# Designing a nanobody against Paenibacillus thioredoxin

Our target is thioredoxin from Paenibacillus: MAIQAIEEEEWLQLSRIGHGWDAVLFTTPLCGTCKVAERMLEVADAAGVTATLYRINLNFAPMLREQWRIESVPCLALVHRGKLVRKEYAMRSVDHVFRLLRELP

Our starting nanobody, numbered sequentially along the chain, is: QVKLEESGGGLVQAGGSLRLSCAASGRTFSSYNMGWFRQTPGKERELVAAISSDGSLIHYADSVKGRFTISRDNAKSTVYLQMNSLKPEDTAVYYCAASRPNRAFEYWGPGTQVTVSS

The predicted pose of the binder on its target:
Amino acid sequence: MAIQAIEEEEWLQLSRIGHGWDAVLFTTPLCGTCKVAERMLEVADAAGVTATLYRINLNFAPMLREQWRIESVPCLALVHRGKLVRKEYAMRSVDHVFRLLRELP
Amino acid sequence: QVKLEESGGGLVQAGGSLRLSCAASGRTFSSYNMGWFRQTPGKERELVAAISSDGSLIHYADSVKGRFTISRDNAKSTVYLQMNSLKPEDTAVYYCAASRPNRAFEYWGPGTQVTVSS
């Protein structure tokens, strides 16, 4: 099931003790393409991925926005053990998103 | 690059109405998404309502749906918040904010106090 809506502080606390991959989708409320990206992630999750999927509202993520230089939404951040590995702004299709998530080592 | 100034706050009885205005100056208002946030002492700022630059997308917090209406007048570089059926829990400082498309809100007004008495 679904992407977990989470606040920045809570995710930062979870990431300190995590050992695997997180995929963090940054969104804003007025972002129509964010809703499309979220649906693509939900479909990919249902098809089977190992990363834990989160959604964070960028308006309330000042530390991650600055640290990871998240300049626009949607932005999918691939994170391993709390460290940013990749940012993806172009989520072109469900197949593209699924491949990104499945190919995580 | 854009300066925002709120007006229209004040004291009102529960069940009453207020209309907030936010005047923008500086760069072209019509290219910005606009929003209203509110904050009570000791709590985090809450997004109340937001409207896209061309007015085609609107968002409301669940707590205000059906009671509040956001609108904008690009010719007057102004965004409005019509607040109806006000409740004591709507008491807060209300902030006008602006963002470029697909970005977090980054320009803020100084805020206007709204106080709803029971």

Every structure here is computed, and every effect comes from comparing predicted interfaces, with nothing measured.

## CDR2 and the target's L30

We begin with L57I, in the binder's CDR2, and it comes out ahead of the starting design in the prediction. The leucine rests against L30, in a loop of the target, and so does the isoleucine. Both are hydrophobic and equal in size, but isoleucine branches closer to the backbone, which may suit that surface better. Elsewhere, the binder's framework residue E44 now lies near the target's E9, a pairing of like charges that is unlikely to help. We carry L57I forward in our baseline, the best design so far, from which each variant is made and against which it is judged.

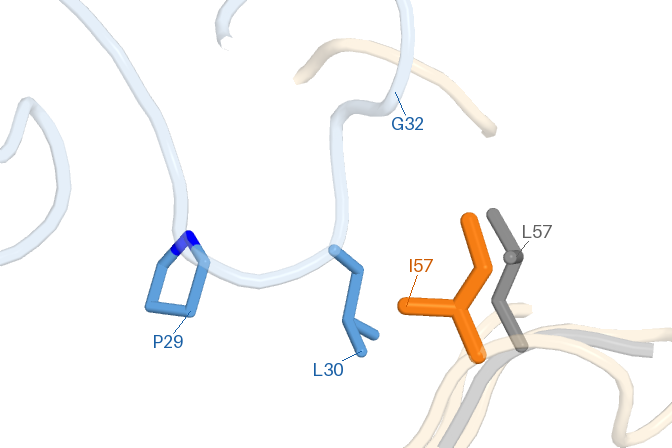
L57I beside the target's P29, L30 and G32, with the old side chain in gray, the new one in orange and target residues in blue. In every panel, a dashed line is a polar contact in that particular model; the text goes by what most predictions agree on, which may be fewer bonds.

Staying in CDR2, we take A50H together with I51V, and predicted affinity decreases sharply. In the baseline, A50 sits against the target's L30, while I51 only grazes it. The variant cannot be placed on the target with confidence. A histidine ring may be too much for a space that held a methyl group, though we cannot separate the two mutations.

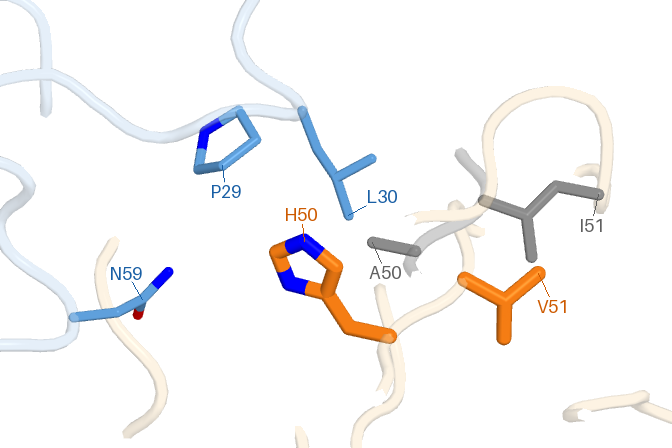
A50H and I51V, with the target's P29, L30 and N59.

## CDR3 and the target's R65 and E71 to V73

Now to the binder's CDR3, where E106D leaves predicted affinity about where it was. The glutamate has no consistent partner on the target, whereas the shorter aspartate forms a salt bridge with R65, in a target helix. Why does that bring no gain? Perhaps the attraction only repays the cost of drawing both charges away from water. The baseline keeps E106.

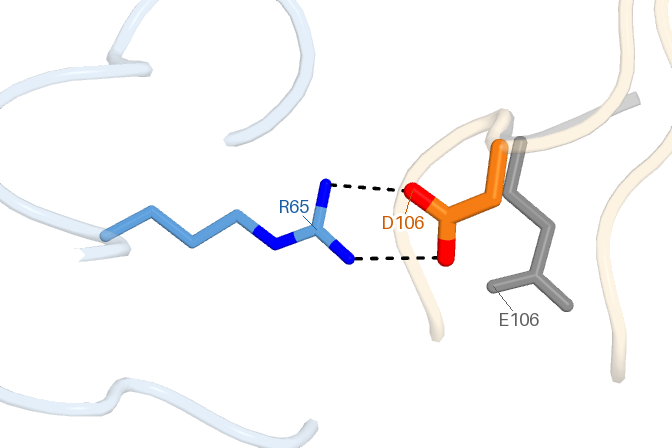
E106D and the target's R65.

With N102W and R103H in the same loop, the modelled interaction gets much weaker. The binder's N102 lies against the target's V73, and their backbones share a hydrogen bond. Its neighbour R103 just brushes the target's T28 and E71. After the double mutation, no reliable arrangement of the complex emerges. Two rings might distort this stretch of backbone, but either mutation could be responsible.

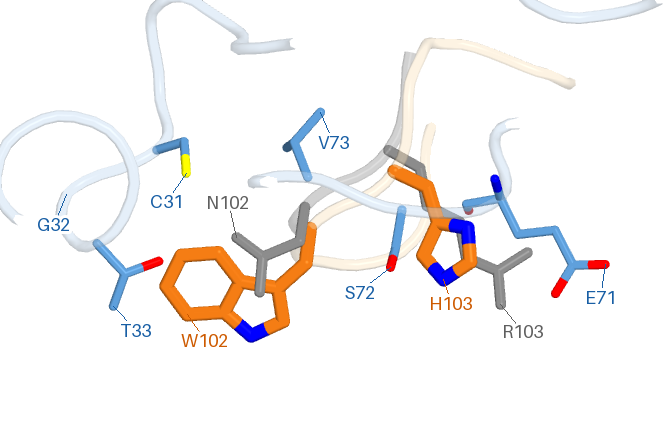
N102W and R103H among the target's C31, G32, T33, E71, S72 and V73.

What about changing position 103 alone? R103F falls far behind in the prediction. Arginine's light contacts with the target's T28 and E71 give way to a complex whose geometry is uncertain. Contacts so slight do not explain a loss so large. Arginine may offer a favorable charge near E71, or help shape CDR3, and phenylalanine may be unable to do either.

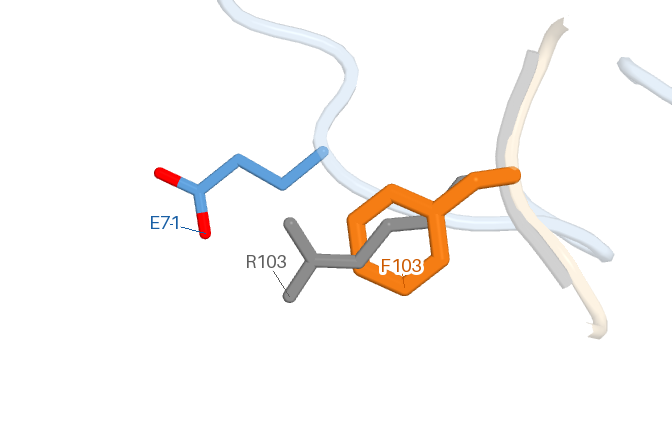
R103F near the target's E71.

The next variant combines R103N with A104L, and it is predicted to weaken binding greatly. The binder's A104 nestles against the target's L58 and N59, and the variant has no dependable docking position to compare with that. Leucine could crowd the spot. However, we have also removed R103, which might be enough to account for the result.

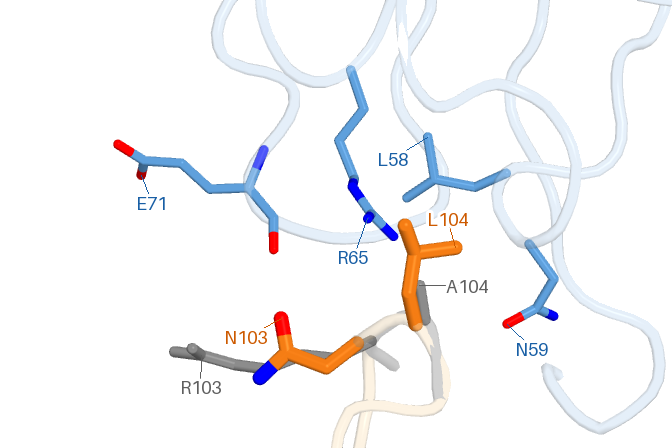
R103N and A104L, laid onto the earlier design's pose, with the target's L58, N59, R65 and E71.

## The CDRs around the target's P29, L30 and V73

Over in CDR1, N33L produces a large decrease in predicted affinity. The asparagine leans on the target's L30, so you might expect a hydrophobic replacement to be welcome. Yet with leucine, the prediction no longer settles on a convincing complex. The site may lack room for a somewhat bulkier side chain, whatever its liking for L30.

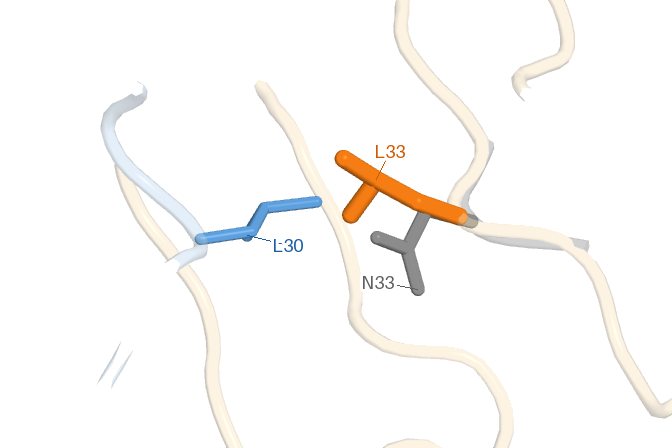
N33L, superimposed on the earlier design's pose, beside the target's L30.

Back in CDR3, N102P with R103Q comes out far behind in the prediction. The baseline has its backbone hydrogen bond from N102 to the target's V73, while this variant's placement is too uncertain for us to read contacts. Proline restricts the backbone and has no amide hydrogen, so it could upset that pairing. Once again, though, R103 is lost at the same time.

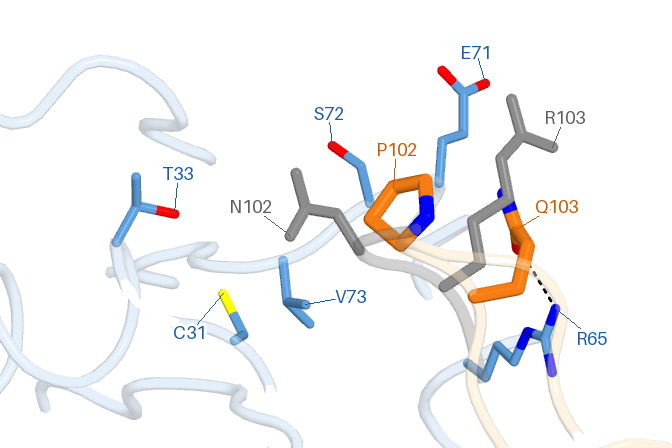
N102P and R103Q, with the target's C31, T33, R65, E71, S72 and V73.

When we make H59F in CDR2, the modelled interaction gets weaker. The histidine lies against the target's P29, but with phenylalanine the binder has no clearly defined position. Aromatic rings often sit well on proline, so the result suggests that histidine's smaller size or its polar nitrogens matter here.

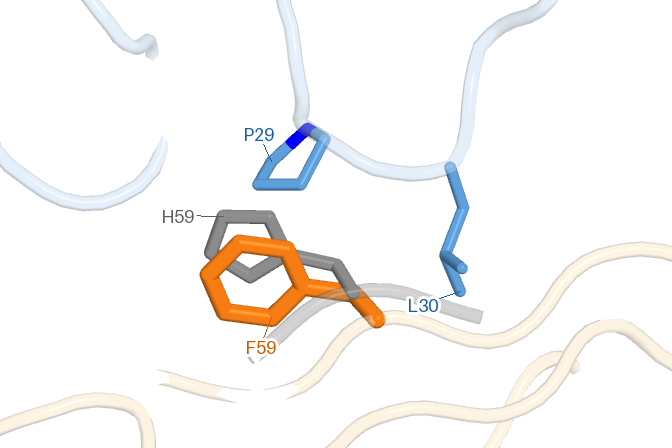
H59F next to the target's P29 and L30.

Nearby, I57S is predicted to weaken binding. Isoleucine fits against the target's L30, and serine hardly reaches it. We have now seen three side chains at this position, and a reasonable reading is that L30 favors hydrophobic cover, with isoleucine supplying the best shape of the three.

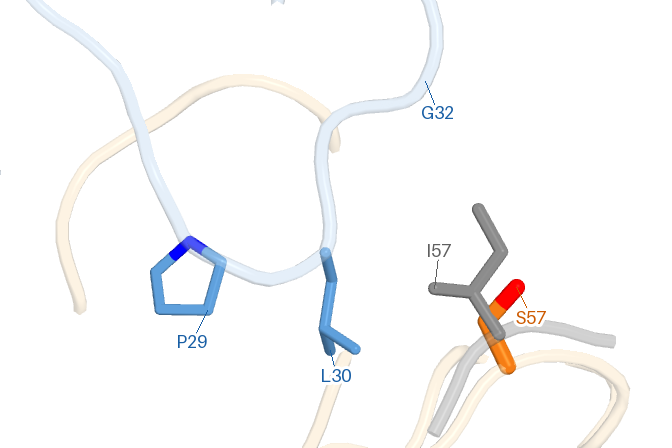
I57S, with the target's P29, L30 and G32.

Pair I57V in CDR2 with R103Y in CDR3, and predicted affinity decreases steeply. We start from I57 on the target's L30 and R103 skimming its T28 and E71, and we end without a trustworthy model of the complex. Valine may cover less of L30, but tyrosine resembles the phenylalanine that fares so poorly at 103. This variant therefore tells us little about valine itself.

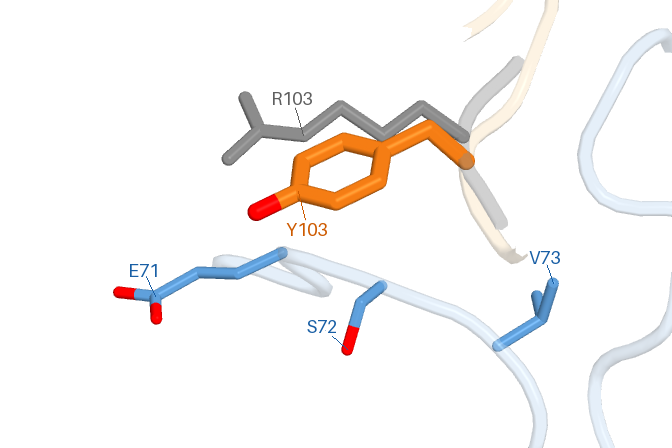
R103Y, one mutation of the pair, with the target's E71, S72 and V73.

## CDR1, CDR2 and the target's L30 and N59

Next come N33A in CDR1 and S52T in CDR2, and together they are predicted to strengthen binding. The two positions trade roles at the target's L30. Position 33 withdraws to a marginal contact, while position 52 goes from a marginal contact to sitting properly against it, plausibly through threonine's extra methyl group. The binder's A104 also recovers a contact with the target's R65 that it has in the starting design. This variant alone cannot assign the credit, and both mutations join L57I in the baseline.

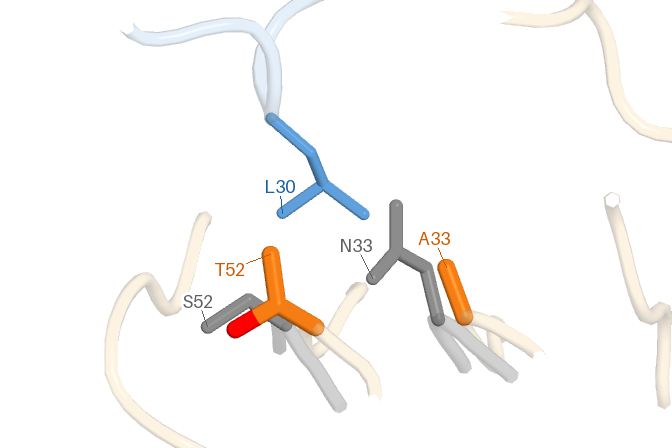
N33A and S52T beside the target's L30.

From that baseline, A33L with the CDR3 mutation F105Y makes the modelled interaction much weaker. Beforehand, A33 scarcely meets the target's L30, and F105 rests on the target's N59 and hydrogen bonds to it through the backbone. Afterwards, we cannot say with confidence where the binder sits. Leucine at 33 has already been costly alone, so it is a likely contributor, and the effect of tyrosine's hydroxyl stays unresolved.

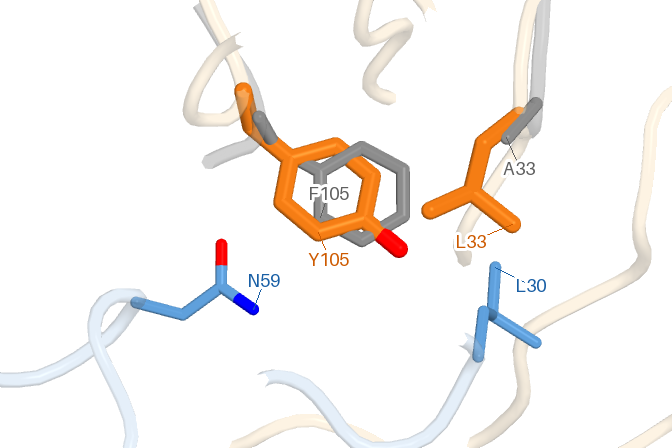
A33L and F105Y, overlaid on the earlier design's pose, with the target's L30 and N59.

Now take T52S, which restores the original serine while keeping A33. It lands far behind the baseline in the prediction. Without the methyl group, the close contact with the target's L30 fades to a glancing one. This isolates position 52: threonine matters greatly, at least beside A33, and it probably drives the gain from the earlier pair. T52 stays.

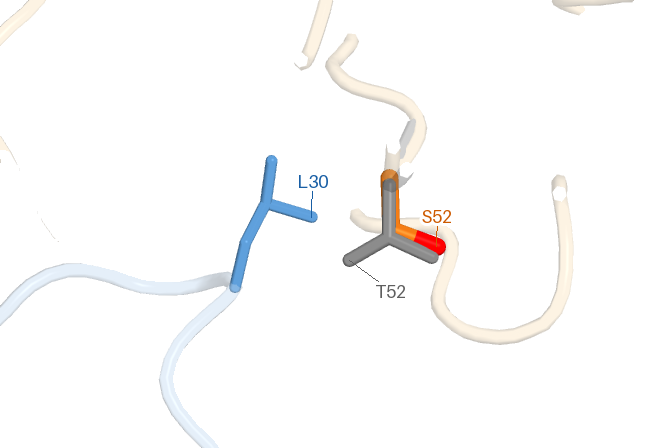
T52S and the target's L30.

With A33D in CDR1, predicted affinity increases. Alanine only just reaches the target's L30, whereas aspartate lies against it, as the original asparagine does. We now have both 33 and 52 engaging that leucine. No salt bridge appears, so the benefit may come from a compact side chain filling the space, and any role for the charge is unclear. D33 enters the baseline.

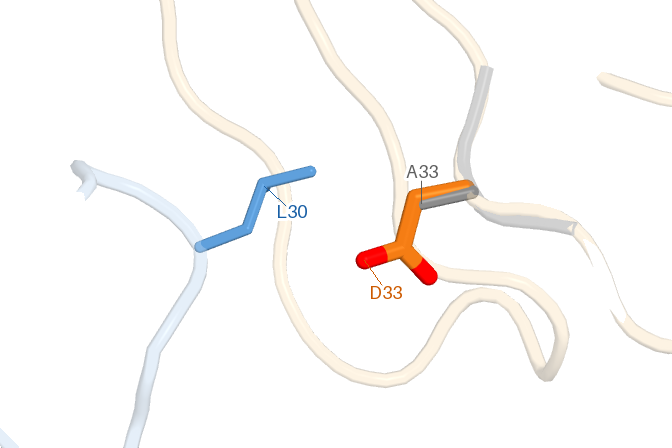
A33D beside the target's L30.

## The contacts at the target's L30 and V73

Combining A50N in CDR2 with R103E in CDR3 is predicted to weaken binding severely. In the baseline, A50 touches the target's L30 closely, and R103 lightly meets its T28, E71 and V73. The variant yields no credible binding geometry. Asparagine may crowd L30, and glutamate would bring a negative charge towards E71, but we cannot tell how the loss divides between them.

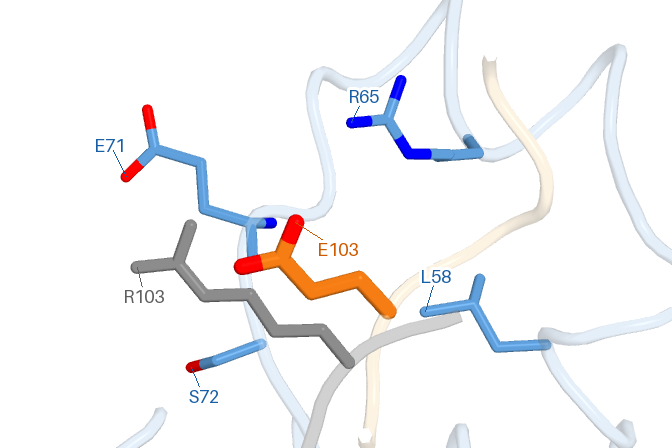
R103E, one mutation of the pair, with the target's L58, R65, E71 and S72.

At position 33, D33H makes the modelled interaction far weaker. Both aspartate and histidine sit against the target's L30, so the contacts alone do not explain it. Size is a plausible reason: alanine, asparagine and aspartate are all accommodated here, while the bulkier leucine and histidine fare badly.

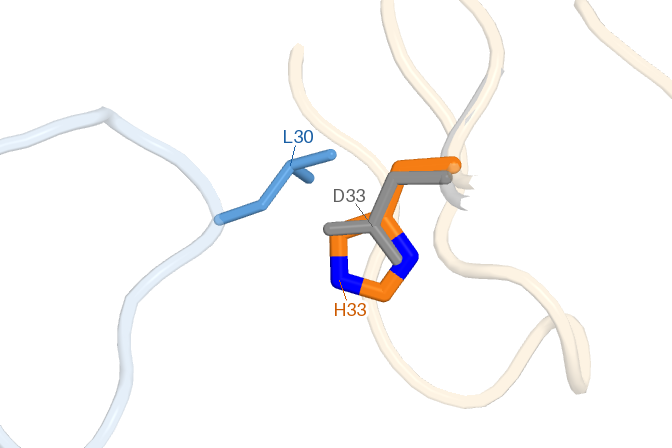
D33H next to the target's L30.

In CDR3, N102G comes out behind in the prediction. Glycine keeps the hydrogen bond between the binder's backbone and that of the target's V73, but it loses asparagine's packing against that valine. The side chain therefore seems to add something beyond the backbone bond, although glycine's flexibility could also loosen the loop.

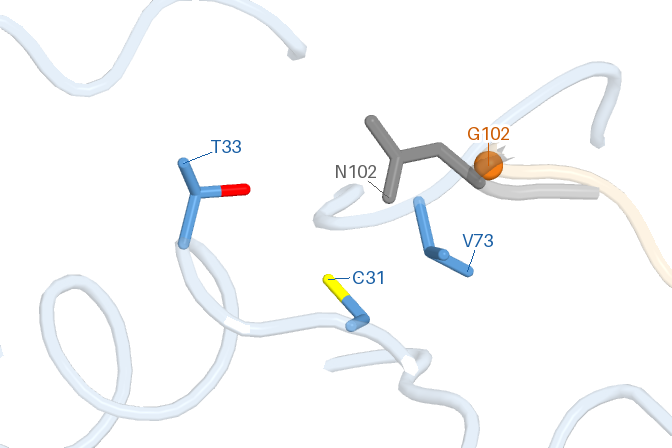
N102G, with the target's C31, T33 and V73.

With I51L in CDR2, the prediction is essentially level with the baseline. Isoleucine and leucine both make only fleeting contact with the target's L30. Swapping similar hydrophobic residues at the margin of the interface apparently changes little, and we keep I51.

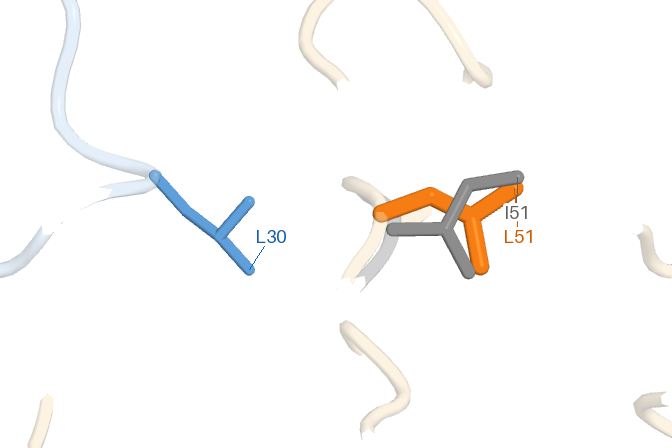
I51L and the target's L30.

## The interface as a whole

Our best design carries N33D, S52T and L57I. It comes out far ahead of the starting nanobody in the prediction, and its interface is modelled with confidence.

Here is its sequence: QVKLEESGGGLVQAGGSLRLSCAASGRTFSSYDMGWFRQTPGKERELVAAITSDGSIIHYADSVKGRFTISRDNAKSTVYLQMNSLKPEDTAVYYCAASRPNRAFEYWGPGTQVTVSS

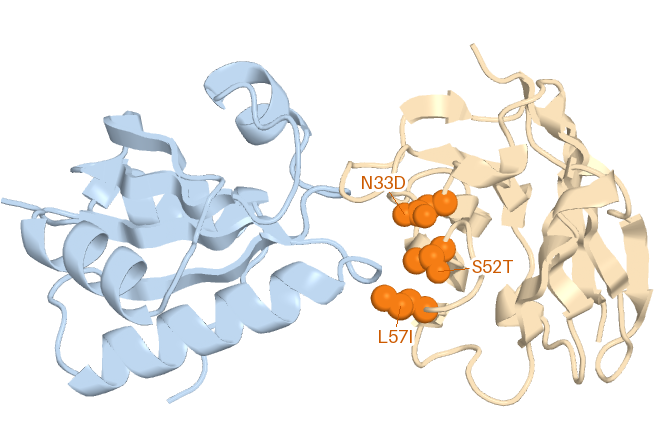
The whole final complex, with the target in pale blue, the binder in pale orange and the side chains changed by N33D, S52T and L57I as orange spheres.

So what does this thioredoxin want from a binder? Above all, the predictions favor a close fit around its L30, which all three retained mutations touch. On the binder, that means a compact aspartate at 33, threonine with its methyl group at 52, and a branched, hydrophobic isoleucine at 57. A small alanine at 50 completes the group, though larger residues there appear only in double mutations. Next door, the target's P29 is better served by histidine at binder position 59 than by phenylalanine.

In CDR3, the predictions favor keeping N102, with both its backbone hydrogen bond and its packing at the target's V73. They also favor R103 despite its faint contacts: every variant lacking it falls far behind, although only R103F tests it alone. The binder's A104 meets the target's L58, N59 and R65, and the backbone of F105 bonds to that same N59. The hydrophobic framework residues F37 and L47 cover the target's F60. None of those four binder positions is changed alone, so their preferences remain open.

The predictions argue against adding bulk at 33, shrinking 52 or 57 to serine, removing the side chain at 102, and giving up the arginine at 103. A new salt bridge to the target's R65 brings no clear benefit. What they favor is small adjustments of shape around the target's L30, with CDR3 left intact.